# Antibody substitutions against a DUF1735 domain-containing protein

A phenylalanine in one of the target's strands offered the starting antibody a distinctive foothold: its backbone, which paired with the backbone of heavy-chain CDR-H2. The target was a DUF1735 domain-containing protein from Bacteroidota, possibly a single domain of it, and the binder was an antibody Fv. All structures and binding outcomes here were predicted by computation, not measured.

Target sequence: MAITLWSACKKDYPVDEDGLLITSRTECYVSNFELLGTDYVTVRTKAAVIDTLAQTIRVEVFNGTDLKNLYPQFSLITDAKLDPKIVGKVDFSNLASPKVWTVVSGNRQVRKPYTVYITVQPR

Starting antibody: VH: QVQLVQSGAEVKKPGASVKVSCKGSGYTFNDYAIHWVRQAPGQRLEWIGEIRHKYEEIWYNQKFKGRVTLTVDISASTAYMELSSLRSEDTAVYYCARKKLAKKPENGFDVWGQGTLVTVSS VL: DVVMTQSPLSLPVTPGEPASISCRSSQSLLVSNGNNLLNWYLQKPGQSPQLLIYGGSNRFSGVPDRFSGSGSGTDFTLKISRVEAEDVGVYYCMQTLEIPRTFGQGTKVEIK

The predicted pose of the binder on its target:
């Protein structure tokens, strides 16, 4: 919201509201997605499947994972940022209502929402 | 006293992985990003990546092609860098350093860990 | 990647005399608000790097005033007005404009 308005202006500092430099890059994608439990150990059974065309992230977690207390981590392409910010644990227990985070390009002009789908390993 | 204390030296074979820890103390850990930098013998400093753990955002130097994983245990005020598929050219001292999350891109890395020597040899 | 080039790579000095280190970047580090996105670090023998200068010319807290940074755009200089024995080590410039952050080759300052 406020980013779009101010990113094209010549401000005192060439940074956005998050303290990140505004660049000329338009790339806008997630390069990796990690999901950690409260012990900071991965709960993924395998690497997340990221589809940059469909803008989806599909993650399989171990059977018995506490879905209410997870730490997602986004690895982003150069200069991109995440919106909204993640602060603390995230509740993924409602699997029917997948969560969405938007990747915002280095120039703050390109925004691509990514939907995170969680599946639980069969047992 | 503000400090970053790293885990001890490691000797590894090619193809192995190494995980270096970096424990912060004496400051509000979440007010700073953690950066990782390495220095091979006789070489310049080389930036590896940045984690803004407060916001769960990570950026990597593309040179490492997905071989690097940065994580943080916030409850222990400890950052980790894991480097996989080690090669002999990964022999280096690995440093962690902090950068304040203020809206000042000119800010530098004001506190550094003592460094961790990782030696990769057959 | 932004390429940082330092000169000289080796700088033997006599104590009490000045030293001057040049750093050039492959693209301008000057941003629209007048800041230059350049840091200077000193790595003393056997130690980790320490921040000397940020923003091209701002001394970090606790850094002696014999250290000064100047320059703008692509050309930067670190000066030590009177070199002391404790100033020996390798000096690096680093750009903070782009990812990956990149360092110069280093300038080894040593007592002659």
């Amino acid at each position: 919201m406020a980013i779009t308005l101010w990113s094209a202006c010549k401000k005192d500092y060439p940074v956005d509201e998050d303290g990140l430099l505004i660049t000329s890059r338009t790339e806008c994608y997630v390069s990796n997605f990690e999901l950690l439990g409260t012990d900071y150990v991965t709960v993924r059974t395998k690497a997340a499947v990221i589809d940059t065309l469909a803008q989806t992230i599909r993650v399989e977690v171990f059977n018995g994972t506490d879905l209410k207390n997870l730490y997602p981590q986004f690895s982003l392409i150069t200069d991109a940022k995440l919106d909204p910010k993640i602060v603390g644990k995230v509740d993924f227990s409602n699997l029917a209502s997948p969560k969405v985070w938007t990747v915002v390009s280095g120039n703050r002009q390109v925004r691509k929402p990514y939907t995170v789908y969680i599946t639980v390993q069969p047992r | 006293q503000v400090q970053l204390v790293q885990s001890g030296a490691e000797v590894k074979k090619p193809g192995a992985s190494v995980k270096v820890s970096c424990k912060g103390s004496g400051y509000t850990f979440n007010d700073y990003a953690i950066h990782w930098v390495r220095q091979a013998p006789g070489q310049r400093l080389e930036w590896i990546g940045e984690i803004r753990h407060k916001y769960e955002e990570i950026w990597y130097n593309q040179k490492f092609k997905g071989r690097v994983t940065l994580t943080v245990d916030i409850s222990a005020s400890t950052a980790y860098m894991e480097l996989s598929s080690l090669r002999s050219e990964d022999t280096a001292v690995y440093y962690c350093a902090r950068k304040k999350l203020a809206k000042k891109p000119e800010n530098g890395f004001d506190v550094w860990g003592q460094g961790t020597l990782v030696t990769v040899s057959s | 990647d932004v390429v940082m080039t330092q000169s000289p790579l080796s700088l033997p000095v006599t104590p009490g005399e000045p030293a001057s280190i040049s750093c050039r970047s492959s693209q301008s580090l000057l941003v629209s608000n007048g800041n230059n996105l350049l840091n200077w670090y000193l790595q003393k023998p056997g130690q980790s790097p320490q921040l000397l200068i940020y923003g091209g010319s701002n001394r970090f807290s606790g850094v002696p005033d014999r250290f000064s940074g100047s320059g703008s755009g692509t050309d930067f200089t670190l000066k030590i007005s009177r070199v002391e024995a404790e100033d020996v080590g390798v000096y690096y410039c680093m750009q903070t404009l782009e990812i990956p952050r990149t360092f110069g080759q280093g300038t080894k300052v040593e007592i002659k």

Residues are numbered sequentially along each chain, not by an antibody convention. Each round changed the best design so far and was compared with it.

## Round 1: light-chain V31N

Light-chain V31N, in CDR-L1, was predicted to impair binding and was dropped. The valine had no steady contact with the target, and the asparagine variant could not be placed reliably, so the contacts did not explain the result.

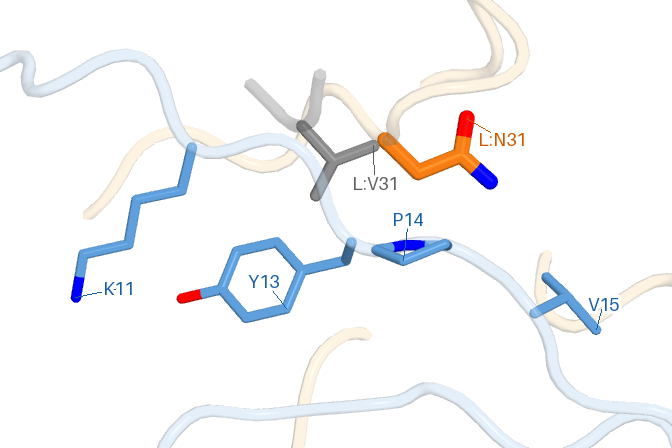
Light-chain V31N with target K11, Y13, P14 and V15, showing the old side chain in gray, the new in orange and the target's residues in blue. Throughout, dashed lines are the polar contacts of just the one model drawn; the text goes by what most predictions agree on, which may be fewer bonds.

## Round 2: light-chain L97A

With light-chain L97A, in CDR-L3, the modelled interaction got weaker. The leucine had rested against target L21, whereas the variant's binding position was uncertain. Alanine was probably too short to preserve that hydrophobic contact, and leucine stayed.

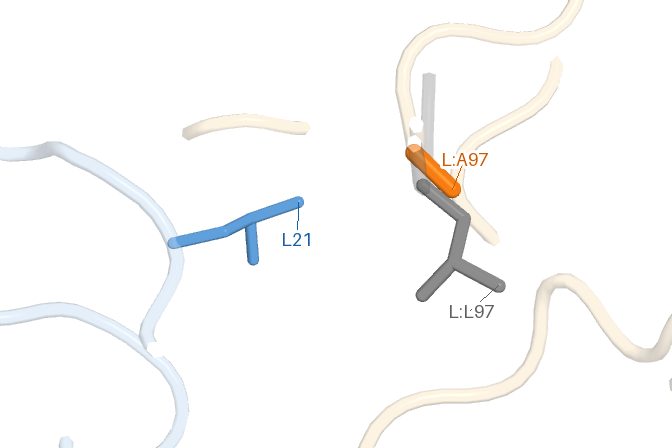
Light-chain L97A beside target L21.

## Round 3: light-chain N33D

Light-chain N33D ranked worse and was set aside. This CDR-L1 asparagine had no consistent target partner, and the variant gave no dependable complex. Aspartate adds negative charge with little change in shape, but no contact showed why that mattered.

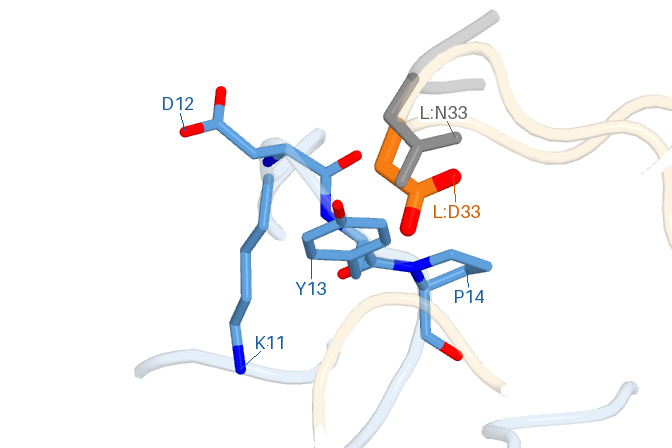
Light-chain N33D overlaid on the earlier design's pose, with target K11, D12, Y13 and P14.

## Round 4: heavy-chain K104W

Heavy-chain K104W, in CDR-H3, was predicted to impair binding severely, so lysine was retained. It had not steadily touched the target, yet the tryptophan variant lacked a reliable orientation. The contacts left open whether added bulk or lost charge was responsible.

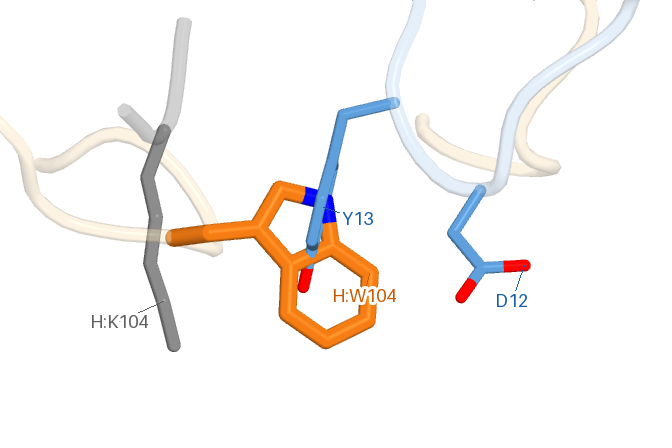
Heavy-chain K104W superimposed on the earlier design's pose, with target D12 and Y13.

## Round 5: heavy-chain P105W

The neighbouring substitution, heavy-chain P105W, ranked far worse and was discarded. Proline had nestled against target V15 and L21, while the variant had no convincing fit. A compact ring that restrains the loop may have suited this hydrophobic patch better than a bulky indole.

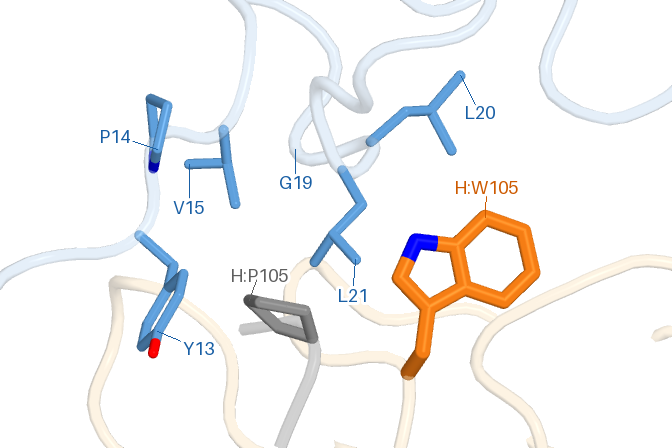
Heavy-chain P105W among target Y13, P14, V15, G19, L20 and L21.

## Round 6: heavy-chain R52I

Heavy-chain R52I, in CDR-H2, made the modelled interaction much weaker. Arginine had lain against target L20, and the variant could not be positioned with confidence. Although isoleucine is a plausible partner for leucine, it may have lacked the necessary reach or polar tip. The starting antibody remained the best design so far.

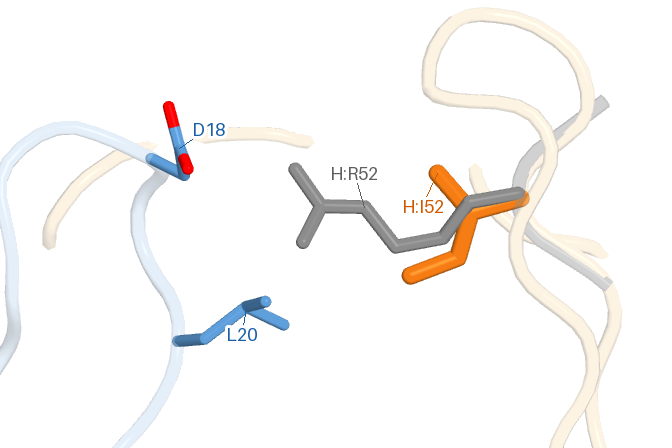
Heavy-chain R52I laid over the earlier design's pose, with target D18 and L20.

## Round 7: heavy-chain E56G

Heavy-chain E56G was predicted to improve binding greatly and was carried forward. The CDR-H2 glutamate had hydrogen-bonded to target Q73 and leaned against target Q73 and I86. Glycine gave up those contacts but kept the backbone pairing with target F74, while heavy-chain E57 gained contact with target L76.

Glycine's small size and conformational freedom may have let the loop settle against the strand. A side chain can make contacts and still cost more than it contributes.

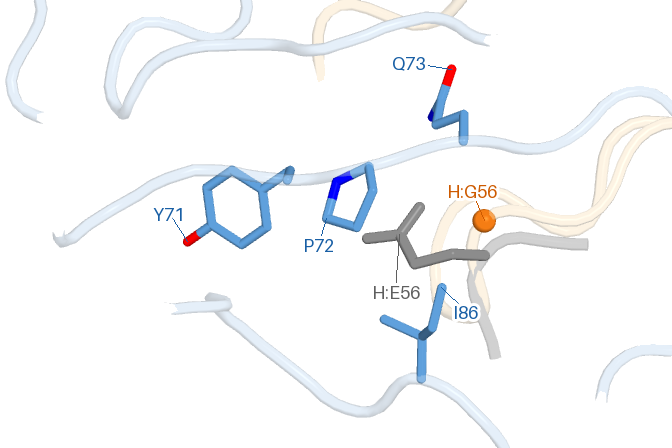
Heavy-chain E56G with target Y71, P72, Q73 and I86.

## Round 8: heavy-chain R52M

Heavy-chain R52M ranked far worse and was not kept. In the best design so far, arginine only grazed target D18 and L20, yet methionine left the complex uncertain. Since both branched and flexible nonpolar replacements fared badly, arginine's charge or hydrogen-bonding ability probably mattered more than its light contacts suggested.

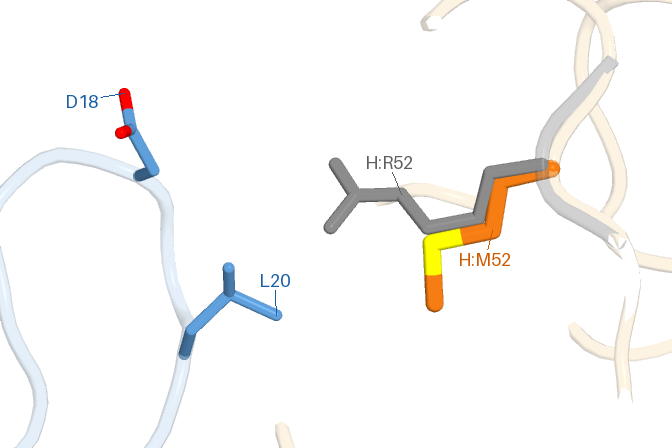
Heavy-chain R52M overlaid on the earlier design's pose, with target D18 and L20.

## Round 9: light-chain I99K

The modelled interaction got stronger with light-chain I99K, which joined heavy-chain E56G in the best design so far. This CDR-L3 position traded contact with target T78 for a hydrogen bond from its own backbone to target R25, and heavy-chain W59 picked up the T78 contact. Lysine's positive charge may also have suited nearby target D79, although no salt bridge appeared.

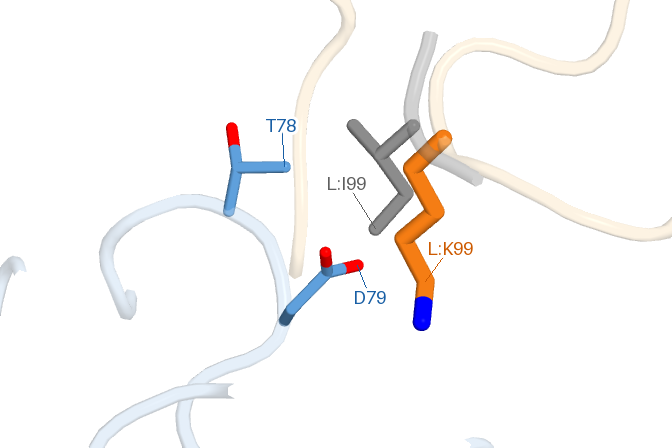
Light-chain I99K beside target T78 and D79.

## Round 10: heavy-chain Y55D

Heavy-chain Y55D was predicted to impair binding. The CDR-H2 tyrosine had spanned target K85 and V87, but aspartate touched only K85. Any attraction to that lysine apparently failed to repay the loss of the ring's broad surface, so tyrosine stayed.

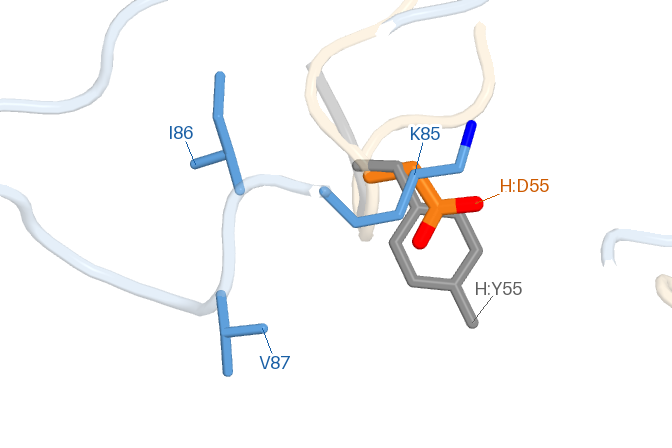
Heavy-chain Y55D with target K85, I86 and V87.

## Round 11: light-chain V31N

Light-chain V31N, now added to heavy-chain E56G and light-chain I99K, ranked better and was kept. In this background, valine already touched target Y13. Asparagine preserved that contact and added a hydrogen bond to the Y13 backbone, while light-chain S32 gained a backbone pairing with target D12.

The same substitution had ranked worse in round 1. The intervening changes may have brought CDR-L1 close enough for the amide to find a partner.

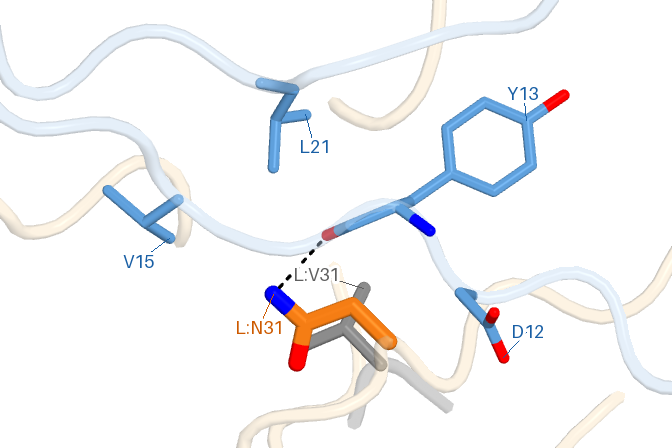
Light-chain V31N with target D12, Y13, V15 and L21.

## Round 12: light-chain K99E

Light-chain K99E sharply weakened the modelled interaction and was rejected. Glutamate kept the backbone hydrogen bond to target R25 and added hydrogen bonding with target D79, but both it and light-chain E98 now placed negative charge near that aspartate.

Heavy-chain R52 gained a hydrogen bond to the target D18 backbone. However, heavy-chain W59 lost target T78, and light-chain N31 and S32 lost their bonds to the target backbone. Charge repulsion plausibly unsettled the wider interface.

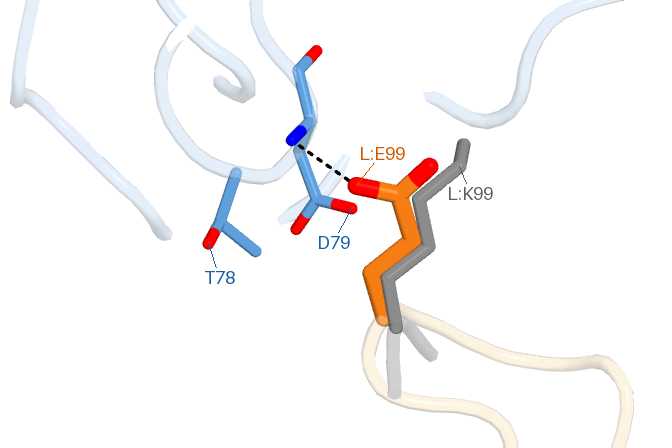
Light-chain K99E beside target T78 and D79.

## Round 13: light-chain S32M

Light-chain S32M ranked worse, so serine remained. Serine had touched target D12 and paired with its backbone. Methionine contacted target D12 and P14, but the pairing vanished, as did the hydrogen bond from light-chain N31 to target Y13. Heavy-chain R52 again bonded to the target D18 backbone. The larger side chain probably disturbed the alignment of CDR-L1.

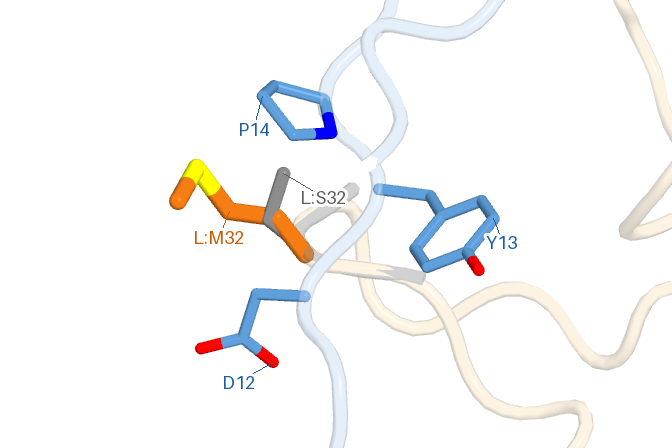
Light-chain S32M with target D12, Y13 and P14.

## Round 14: heavy-chain I58K

Heavy-chain I58K was predicted to impair binding and was left out. Both residues maintained the CDR-H2 backbone pairing with target F74 and L76. Lysine exchanged isoleucine's contact with target S75 for contact and hydrogen bonding with target Q73, and heavy-chain R52 gained the bond to the target D18 backbone. Isoleucine's preference for strand geometry may have outweighed these polar additions.

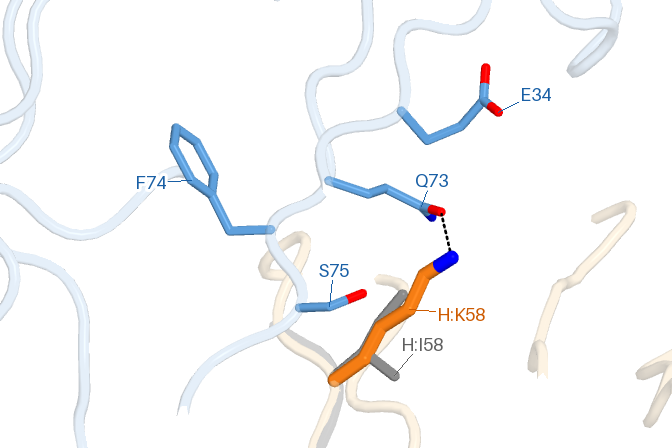
Heavy-chain I58K with target E34, Q73, F74 and S75.

## The resulting design

The best design overall combined heavy-chain E56G with light-chain V31N/I99K. It ranked far better than the start, and its interface was predicted with confidence.

Final antibody: VH: QVQLVQSGAEVKKPGASVKVSCKGSGYTFNDYAIHWVRQAPGQRLEWIGEIRHKYGEIWYNQKFKGRVTLTVDISASTAYMELSSLRSEDTAVYYCARKKLAKKPENGFDVWGQGTLVTVSS VL: DVVMTQSPLSLPVTPGEPASISCRSSQSLLNSNGNNLLNWYLQKPGQSPQLLIYGGSNRFSGVPDRFSGSGSGTDFTLKISRVEAEDVGVYYCMQTLEKPRTFGQGTKVEIK

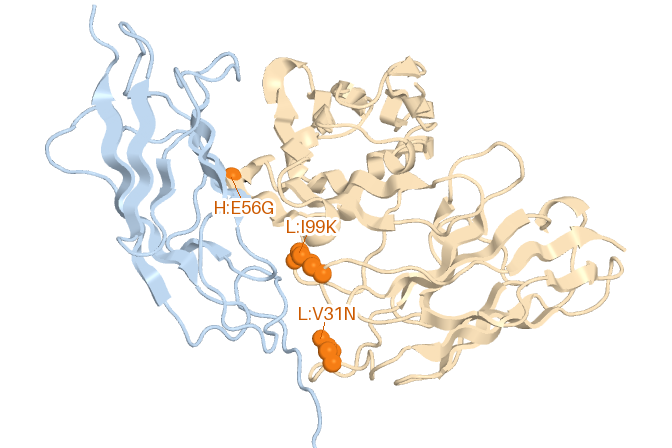
The whole final complex, with the target in pale blue, the antibody in pale orange, and heavy-chain E56G and light-chain V31N/I99K as orange spheres.

## What this target wants from a binder

The predictions favored a CDR-H2 backbone paired with target F74 and L76, using glycine at heavy-chain 56 and a branched hydrophobic residue at 58. Aromatic side chains flanked this pairing: heavy-chain Y55 against target K85 and V87, and heavy-chain W59, never itself varied, against target L20, L76 and T78. Arginine was preferred at heavy-chain 52, lysine at 104, and compact proline at 105, beside target V15 and L21.

On the light chain, the models favored small polar residues at 31 and 32, bonded to the target backbone at Y13 and D12. Light-chain Q27, L97 and E98 also gathered around target Y13. Leucine was preferred to alanine at light-chain 97, and lysine ranked best of the residues tried at 99.

The predictions argued against negative charge near target D79, tryptophan at heavy-chain 104 or 105, nonpolar replacements for heavy-chain R52, and extra side-chain contact gained at the expense of backbone pairing.